The target is archaemetzincin from Saccharolobus islandicus, a member of a family of zinc metalloproteases. Its site runs from a histidine-lined groove bordered by an exposed strand to a neighbouring surface of aromatic, aliphatic and polar side chains.

Target sequence: MTEMKILIVTLTYIEKSIIDEIVNNLSSYGLEVDILFDSRKYLPISAFNWERLQYDAEKVLSFLKSKYDFNYDSIIFLADSDGYIDGYNFVFGLTIDNFAIIFLNRLREEFYNRKPDLELFMKRVVKEVTHEAGHTLGLGHCNTIGCVMNFSNTVEDVDKKQARFCKNCIYKIENLSKYLQRK

The starting design is a 67-residue minibinder that lays its N-terminal strand in the groove and two helices across the adjoining surface: QGAPANREDDDDDAPWRLNDKQKLRQLLKVLPNILKQMDGDDPEEGRAALERLKEKMREHVAEVAAQ

A model of the two together, with the target as the first chain:
Amino acid sequence: MTEMKILIVTLTYIEKSIIDEIVNNLSSYGLEVDILFDSRKYLPISAFNWERLQYDAEKVLSFLKSKYDFNYDSIIFLADSDGYIDGYNFVFGLTIDNFAIIFLNRLREEFYNRKPDLELFMKRVVKEVTHEAGHTLGLGHCNTIGCVMNFSNTVEDVDKKQARFCKNCIYKIENLSKYLQRK
Amino acid sequence: QGAPANREDDDDDAPWRLNDKQKLRQLLKVLPNILKQMDGDDPEEGRAALERLKEKMREHVAEVAAQ
């Protein structure tokens, strides 16, 4: 894998140990990863649905794409919020083209009225970031048991899979990387 | 990734459904974004959102009080 560049934009404070594990996991594939934190950035309140108490993920991504001009193959935003798209009760994240948003709330044990668990939160965040990174790099969902590209309906589904791409997904990323380098 | 909507959304035990305490927690989590909006380019949108937050908070407090 590849000279592909990923930017991770944190819109909230995230523990350094979690950031480091995200970078370690993605960098192990040869991906170049940069981190941008800006506490002044925020989700547009116009995207908040007051009846659902959730952000409309498509509106959030549209806003973020219009506000930022990045020279990266993949741009992934992390927000301490809850999100949805039409037809879904919630989403952990959404990717459109090379931009992704990840909603952290449902990855926390606190959301489910359980004791905080930083290690479990870290594992879930690494899996969700790696999953959306796969989408921004051109992957679809995968049925290989344990692959991070498995579709997850619930946080328990996230817990069942690994933070790693299967062999087939790695081959797809490598082939897409070669194609993009020739463009 | 996410949970597709279904017609059984009225089930109080559904894992995606928020109870009144969880709704209050979600409303409290939107406050930092409102405050940043008030300091940003369109503070009137932020102020309107703060008034809407107050209204939604009263609604859910009343729901808890009625239990």
């Amino acid at each position: 894998m590849t000279e592909m560049k990923i930017l991770i934009v944190t819109l909230t404070y995230i523990e350094k140990s979690i950031i480091d594990e995200i970078v370690n996991n993605l960098s192990s594939y040869g991906l170049e990863v940069d981190i941008l934190f800006d506490s002044r950035k925020y989700l547009p309140i116009s995207a908040f649905n007051w009846e659902r108490l959730q952000y409309d993920a498509e509106k959030v991504l549209s806003f973020l794409k219009s506000k930022y001009d990045f020279n990266y193959d993949s741009i992934i935003f992390l927000a301490d919020s809850d999100g949805y798209i039409d037809g879904y009760n919630f989403v952990f994240g959404l990717t459109i083209d090379n931009f992704a948003i990840i909603f952290l709330n449902r990855l926390r044990e606190e959301f489910y009225n359980r004791k905080p668990d930083l290690e479990l939160f870290m594992k879930r965040v690494v899996k969700e970031v790696t999953h959306e990174a796969g989408h921004t790099l051109g992957l679809g969902h995968c049925n290989t048991i344990g692959c991070v590209m498995n579709f997850s309906n619930t946080v328990e589904d996230v817990d069942k899979k690994q933070a790693r791409f299967c062999k087939n997904c790695i081959y797809k990323i490598e082939n897409l990387s070669k194609y993009l380098q020739r463009k | 990734q996410g949970a597709p909507a279904n017609r059984e959304d009225d089930d109080d035990d559904a894992p995606w459904r928020l109870n009144d305490k969880q709704k209050l927690r979600q409303l409290l989590k939107v406050l930092p974004n409102i405050l940043k909006q008030m300091d940003g380019d369109d503070p009137e949108e932020g102020r309107a959102a703060l008034e809407r937050l107050k209204e939604k908070m009263r609604e859910h407090v009343a729901e808890v009080a009625a239990q």

All structures and effects on binding described here are computed, and none has been measured. Each step alters the parent sequence, meaning the best design so far. Replaced residues belong to the binder, and their contact partners to the target.

The first step combines G2N, P4D and V30A. Gly2 pairs with the backbone of target Ser152, Pro4 rests on Tyr88, and Val30 on Phe48. Predicted binding is essentially unchanged, so the parent stays. The strand slides along the groove: Asp4 takes over binder Gln1's backbone pairing with Phe92 and Gly93, hydrogen-bonds to His131 and His141, and forms a salt bridge with Lys161. Its proximity to the like-charged Glu128 may offset these gains.

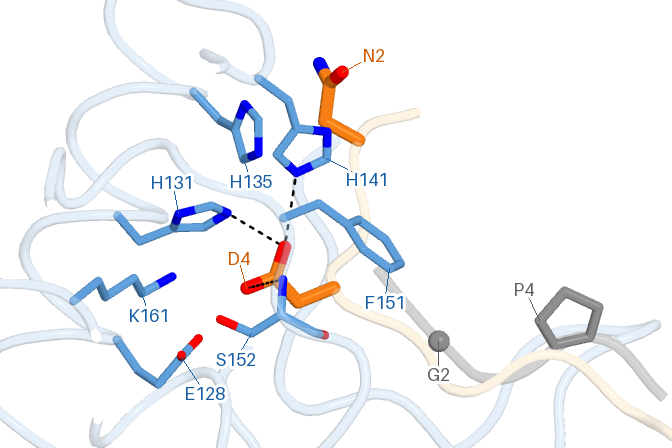
P4D and G2N near target His131, His135, His141 and Lys161, with the old binder laid onto the new pose, old side chains gray, new ones orange and target residues blue. Only one of the repeated predictions is pictured each time, with dashes for its possible hydrogen bonds; the description keeps to bonds found in a majority of the models.

Next come A3P, A14E and K36A. Ala3 pairs with target Asn89 and Phe90, Ala14 has no steady partner, and Lys36 hydrogen-bonds to the backbone of Ser39 and Lys41. The set is predicted to be harmless, but is not adopted. Pro3, lacking an amide hydrogen, loses the pairing, and Ala36 only packs on Tyr42, so the lost bonds seem dispensable in this pose.

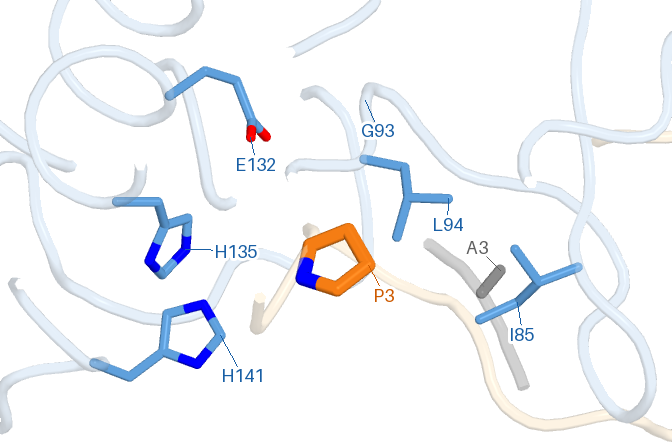
A3P near target Ile85, Leu94 and His135, with the old binder laid onto the new pose.

The third step makes L18I, R25L, L27Q and E45D. The original residues meet, respectively, target Phe111, Asn113, the Trp50–Leu53 pair and Ile45. The modelled interface deteriorates sharply. Ile18, Leu25 and Asp45 have no steady contact, and Gln27 keeps only Leu53. Thinner packing over these hydrophobic residues is a plausible cause.

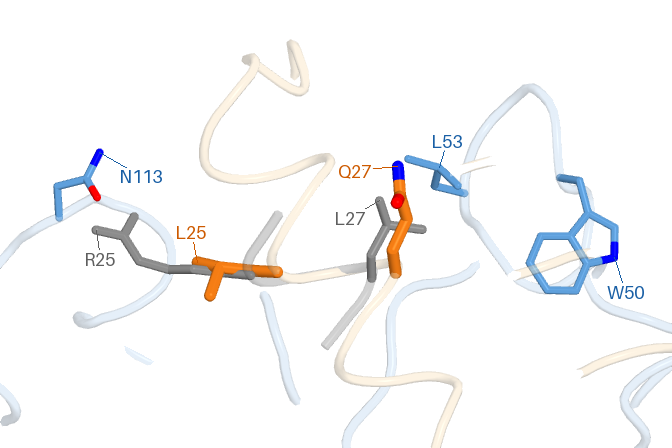
L27Q and R25L with target Trp50, Leu53 and Asn113.

P4D returns with Q22S and Q26N. Pro4 lies on target Tyr88, Gln22 bonds to the Phe111 backbone, and Gln26 to Asn105. This variant comes out ahead in the prediction and becomes the parent sequence. The strand slides again, placing Asp4 at the histidines. Ser22 packs on Phe111, while Asn26 keeps Asn105 and adds hydrogen bonds to Asp82 and the Leu53 backbone. Since P4D brought no net gain earlier, the shorter helix residues probably contribute.

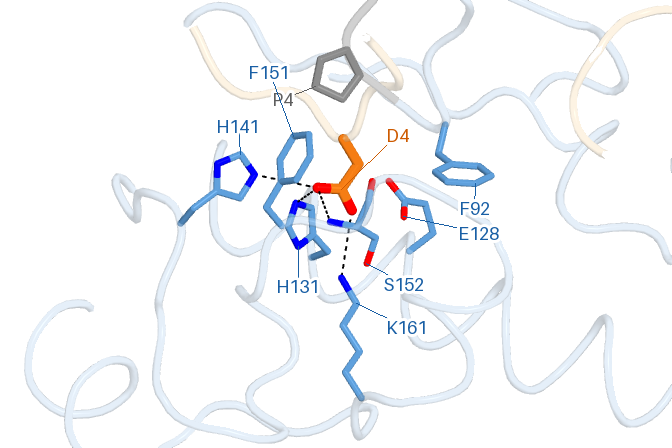
P4D among target Phe92, His131, His141 and Lys161, with the old binder laid onto the new pose.

A5E, I34Y and K36N follow. Ala5 packs on target Tyr88 and Val91, Ile34 on Ile45, and Lys36 bonds to backbone at Leu11, Ser39 and Lys41. Predicted binding is far weaker, and the variant has no reliable placement on the target. Glutamate or tyrosine may overfill a snug position, but there are no contacts to confirm this.

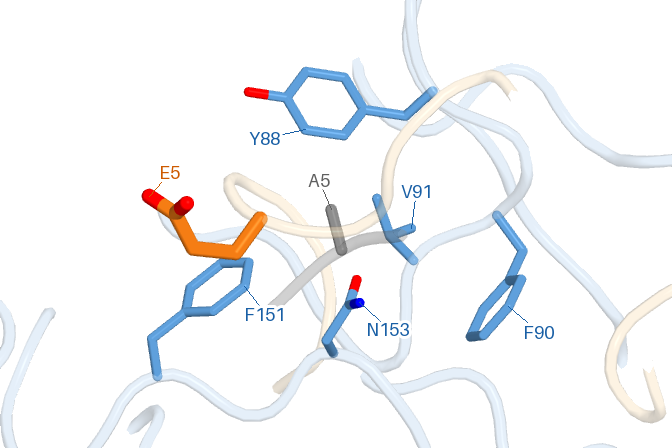
A5E near target Tyr88, Phe90 and Val91, with the variant laid onto the earlier design's pose.

The sixth step brings A3N, N26R, L27Q and Q37M. Ala3's backbone bonds to target His141, Asn26 bridges Leu53, Asp82 and Asn105, Leu27 covers Leu53, and Gln37 meets Tyr42 and Ile45. The combination is predicted to be very damaging. Arg26 forms a salt bridge with Asp82, but gives up Asn105 and approaches the positive Arg106. That, a polar Gln27 against Leu53, and binder Asp4's lost pairing with Gly93 could each matter.

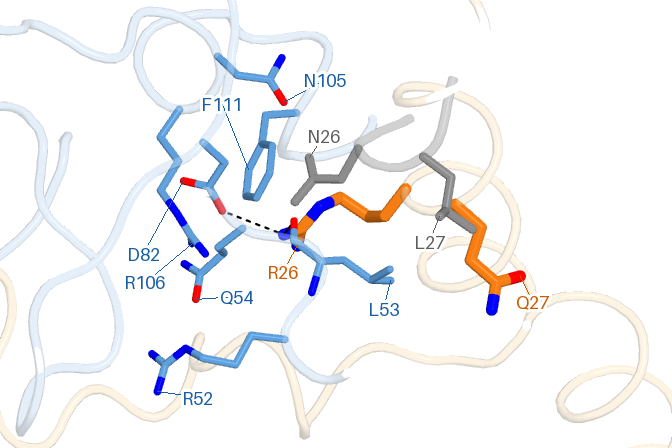
N26R and L27Q with target Leu53, Asp82, Asn105 and Arg106.

Then come G2N, A5G, R25I and V30A. Gly2 now pairs with target Thr95, Ala5 sits on Tyr88 and Val91, Arg25 bonds to Glu110 and Asn113, and Val30 touches Phe48. The modelled interface improves, and all four are carried forward. Asn2 adds packing on His135, Gly5 pairs with the Ser152 backbone, Ile25 grazes Asn105, and Ala30 retains Phe48. Removing the methyl at position 5 may let the strand settle closer, though no variant isolates this.

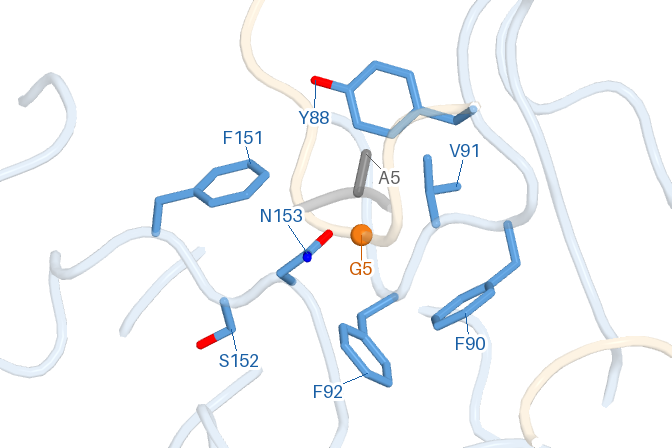
A5G among target Tyr88, Val91 and Ser152.

The eighth step makes P15T, K29S and P32K. Neither proline has a steady partner, while Lys29 forms a salt bridge with target Asp80 and bonds to Asn105, close to the positive Arg108. Predicted binding is stronger, giving a new parent sequence. Ser29 keeps Asn105, bonds to the Asp80 backbone and packs on Ser81. Thr15 stays free, and Lys32 only brushes Asp80. Relief of charge repulsion could explain the gain, as could removing a proline from the helix.

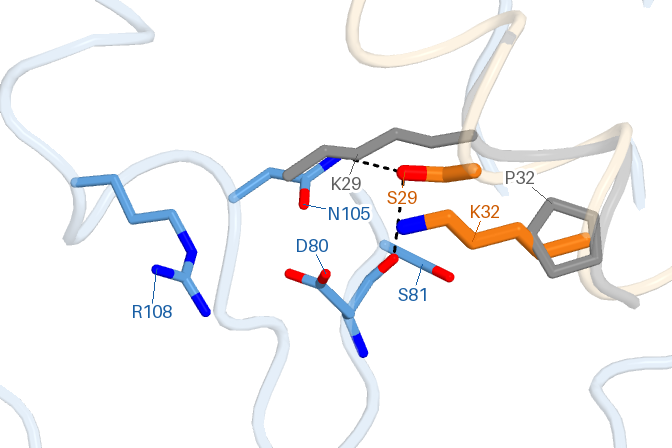
K29S and P32K with target Asp80, Ser81, Asn105 and Arg108.

D4S, R7L, W16Y and E45W come next. Asp4 bonds to target His131 and His141, Arg7 lies on Tyr88 and Phe151, Trp16 on Asn89 and Phe90, and Glu45 on Ile45. The variant falls behind in the prediction. The other three positions keep their partners, but Ser4, though still paired with the target strand, reaches neither histidine. Losing the carboxylate is a likely cost.

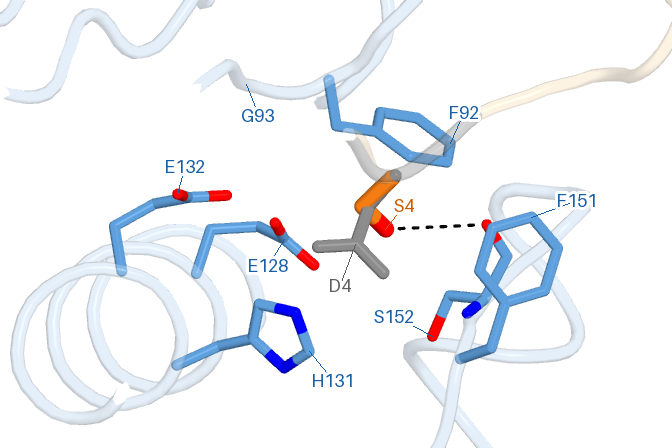
D4S with target Phe92, Gly93, His131 and Ser152.

The tenth step joins N2R, N26R, N33V and Q37I. Asn2 touches target Thr95 and His135, and Asn26 bonds to Leu53, Asp82 and Asn105. Asn33 bonds to Leu43, Tyr55 and Ser81, and Gln37 to the Ile45 backbone. Predicted binding is much weaker. Arg2 adds a bond to the Leu139 backbone, but Arg26 again trades Asn105 for a place near Arg106, and Val33 and Ile37 can only pack. The helix probably suffers from losing its polar network.

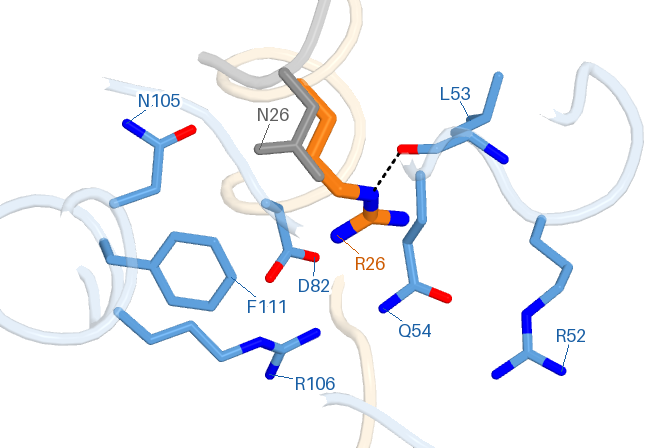
N26R with target Leu53, Asp82, Asn105 and Arg106.

In N2D, L27G and K36M, the outgoing residues touch target Thr95 and His135, Leu53, and the backbone around Ser39, respectively. The set is predicted to be harmful. Asp2 preserves its contacts, Met36 packs on Arg40 and Tyr42 without hydrogen bonds, and Gly27 loses Leu53. Alanine was tolerated at 36 in the earlier pose, so suspicion falls more on the glycine, which also tends to destabilize helices.

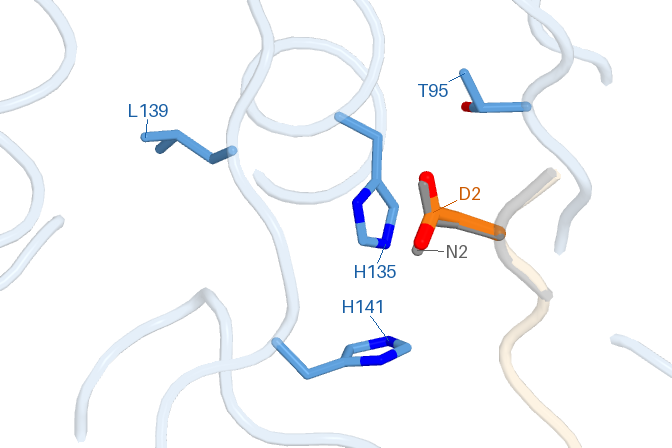
N2D with target Thr95, His135 and His141.

The twelfth step makes Q1M, A3G, N33S and A49V. Gln1 bonds to target Glu58, Ala3 packs on Ile85 and Tyr88, Asn33 bonds to Leu43, Tyr55 and Ser81, and Ala49 touches Ile45. The modelled interface deteriorates. Met1 loses its hydrogen bond, Gly3 only skims the groove, and Ser33 keeps its bonds except to Ser81, while Val49 gains Trp50. Several small losses may add up.

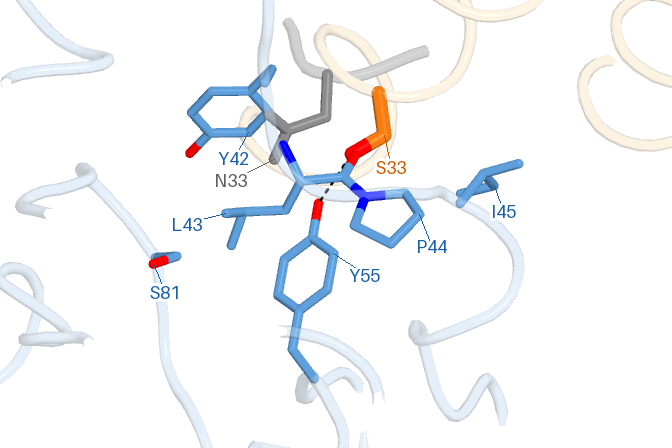
N33S with target Leu43, Ile45, Tyr55 and Ser81.

L18M, Q37N and K56S follow. Leu18 spans target Leu53 and Phe111, Gln37 meets Tyr42 and the Ile45 backbone, and Lys56 lies on Trp50. Predicted binding is weaker. Met18 keeps only Phe111, Ser56 stays on Trp50, and the shorter Asn37 bonds to Leu43 instead. Binder Ile34 also leaves Ile45, suggesting that the helix sits less snugly.

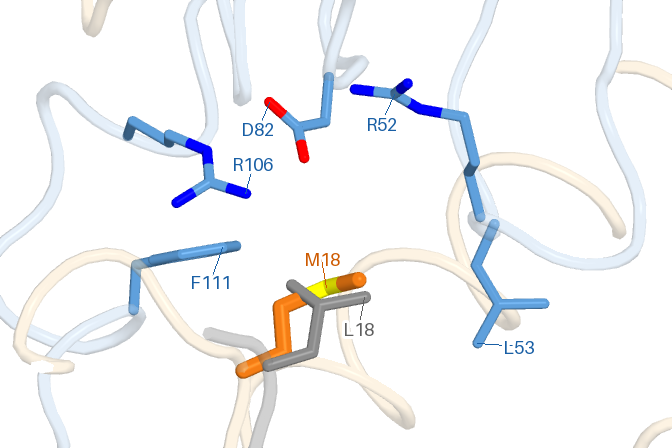
L18M with target Leu53, Arg106 and Phe111.

The fourteenth step combines D4E, E45V and A49K. Asp4 holds target His131 and His141, and both Glu45 and Ala49 rest on Ile45. This variant comes out far behind in the prediction. Glu4 loses His141 and reaches Lys161, near Glu128. Val45 loses contact, and Lys49 puts a long, charged side chain against Ile45, which may suit that hydrophobic spot poorly.

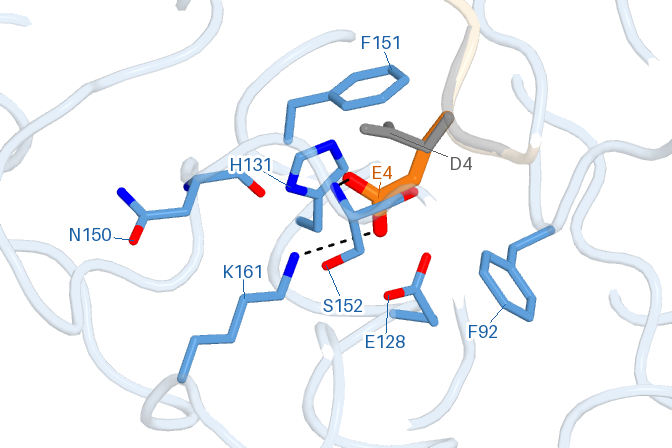
D4E with target Glu128, His131 and Lys161.

D4E appears again, with D12S and L27F. Asp4 bonds to the target histidines, Asp12 has no steady partner, and Leu27 packs on Leu53. These replacements are predicted to be tolerated, and the parent stays. Phe27 still covers Leu53, and Glu4 makes the same contacts as in the previous step, which points to E45V or A49K as the cause of that loss.

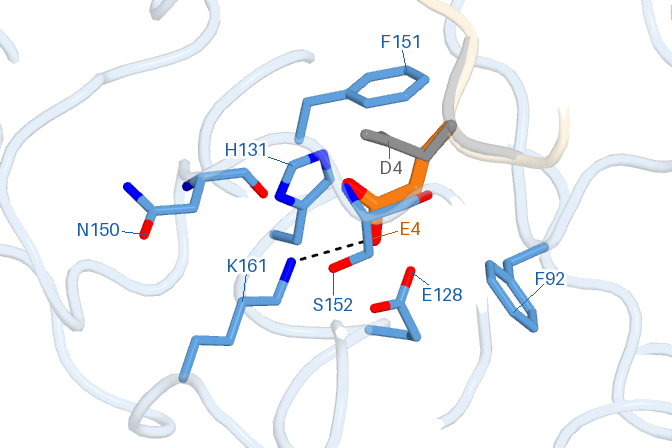
D4E with target Phe92, His131, Ser152 and Lys161.

Next are A30K, N33K and R52K. Ala30 touches target Phe48, Asn33 nestles among Tyr42, Leu43, Tyr55 and Ser81, and Arg52 lies on Trp50. The set is predicted to be severely damaging, and no trustworthy pose emerges. Long, charged lysines at 30 and 33 probably cannot fit where the helix lies close to the target.

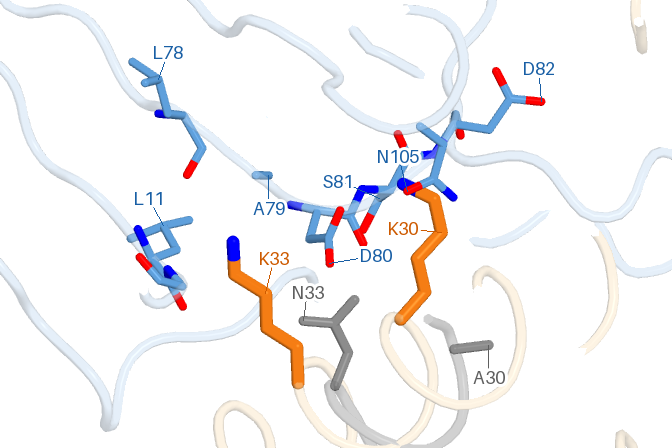
N33K and A30K near target Leu11, Asp80 and Ser81, with the variant laid onto the earlier design's pose.

The seventeenth step makes K23R, A30T and E45Y, whose original residues pack on target Leu53, Phe48 and Ile45, respectively. The modelled interface deteriorates. Arg23 keeps Leu53, Tyr45 only grazes Ile45, and Thr30 bonds to Tyr55 while binder Asn33 loses its packing there. Valine was tolerated at 30, so size alone is an unlikely explanation, and the contacts leave the cause unclear.

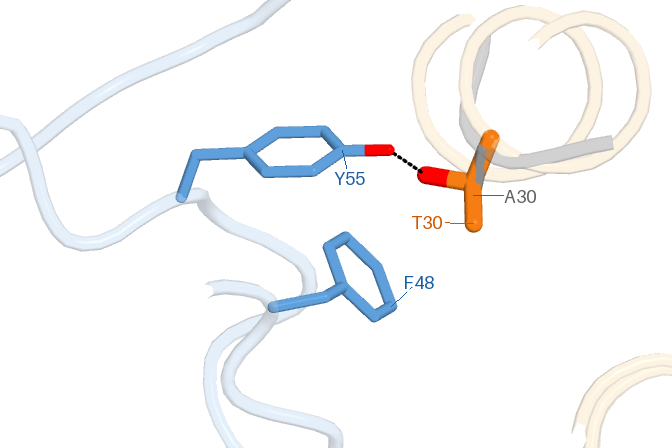
A30T with target Phe48 and Tyr55.

Then come N2G, N19T, N33D and Q37M. Asn2 touches target Thr95 and His135, Asn19 brushes Phe111, Asn33 bonds to Leu43, Tyr55 and Ser81, and Gln37 to the Ile45 backbone. Predicted binding holds about level, and the parent is retained. Gly2 still pairs with Thr95, Met37 packs on Tyr42 and Ile45, and Asp33, shaped like asparagine, keeps the Leu43 and Tyr55 bonds. The bonds to Ser81 and Ile45 therefore seem dispensable.

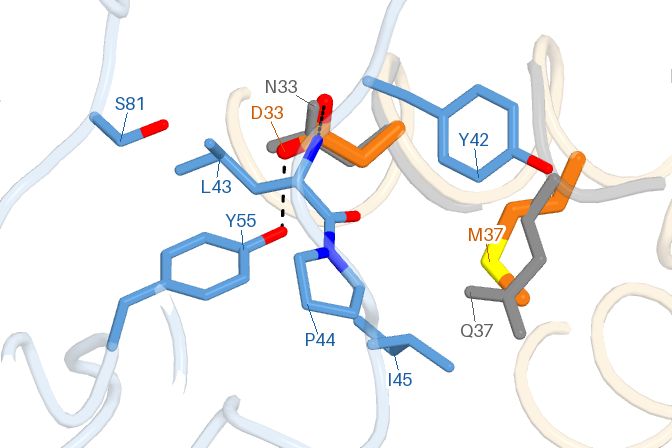
N33D and Q37M with target Tyr42, Leu43, Ile45 and Tyr55.

The best design is the one from the eighth step, carrying G2N, P4D, A5G, P15T, Q22S, R25I, Q26N, K29S, V30A and P32K. Its interface is modelled with confidence, and its predicted binding is far stronger than that of the start.

Final sequence: QNADGNREDDDDDATWRLNDKSKLINLLSALKNILKQMDGDDPEEGRAALERLKEKMREHVAEVAAQ

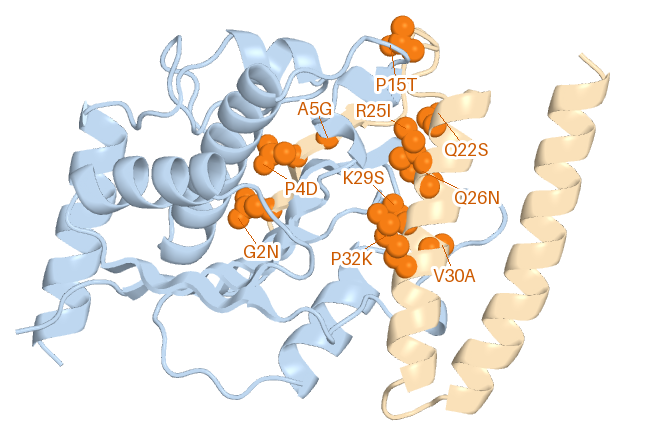
The final complex, with the target pale blue, the binder pale orange and side chains that differ from the start shown as orange spheres.

In the groove, the predictions favor a strand paired with target Phe92, Gly93, Thr95 and Ser152, with aspartate or glutamate at binder position 4 facing His131 and glycine at 5. Along the first helix they favor compact polar residues: asparagine at 26 for target Asp82 and Asn105, serine at 29 for Asp80 and Asn105, and asparagine or aspartate at 33 for Leu43 and Tyr55. They also favor leucine or phenylalanine at 27 over target Leu53, a small nonpolar residue at 30 against Phe48, and keeping the second helix packed on Ile45 and Trp50. Because replacements came in groups, these preferences are inferences. With that caveat, the predictions argue against arginine at 26, glutamine or glycine at 27, and lysine at the close-fitting positions 30, 33 and 49.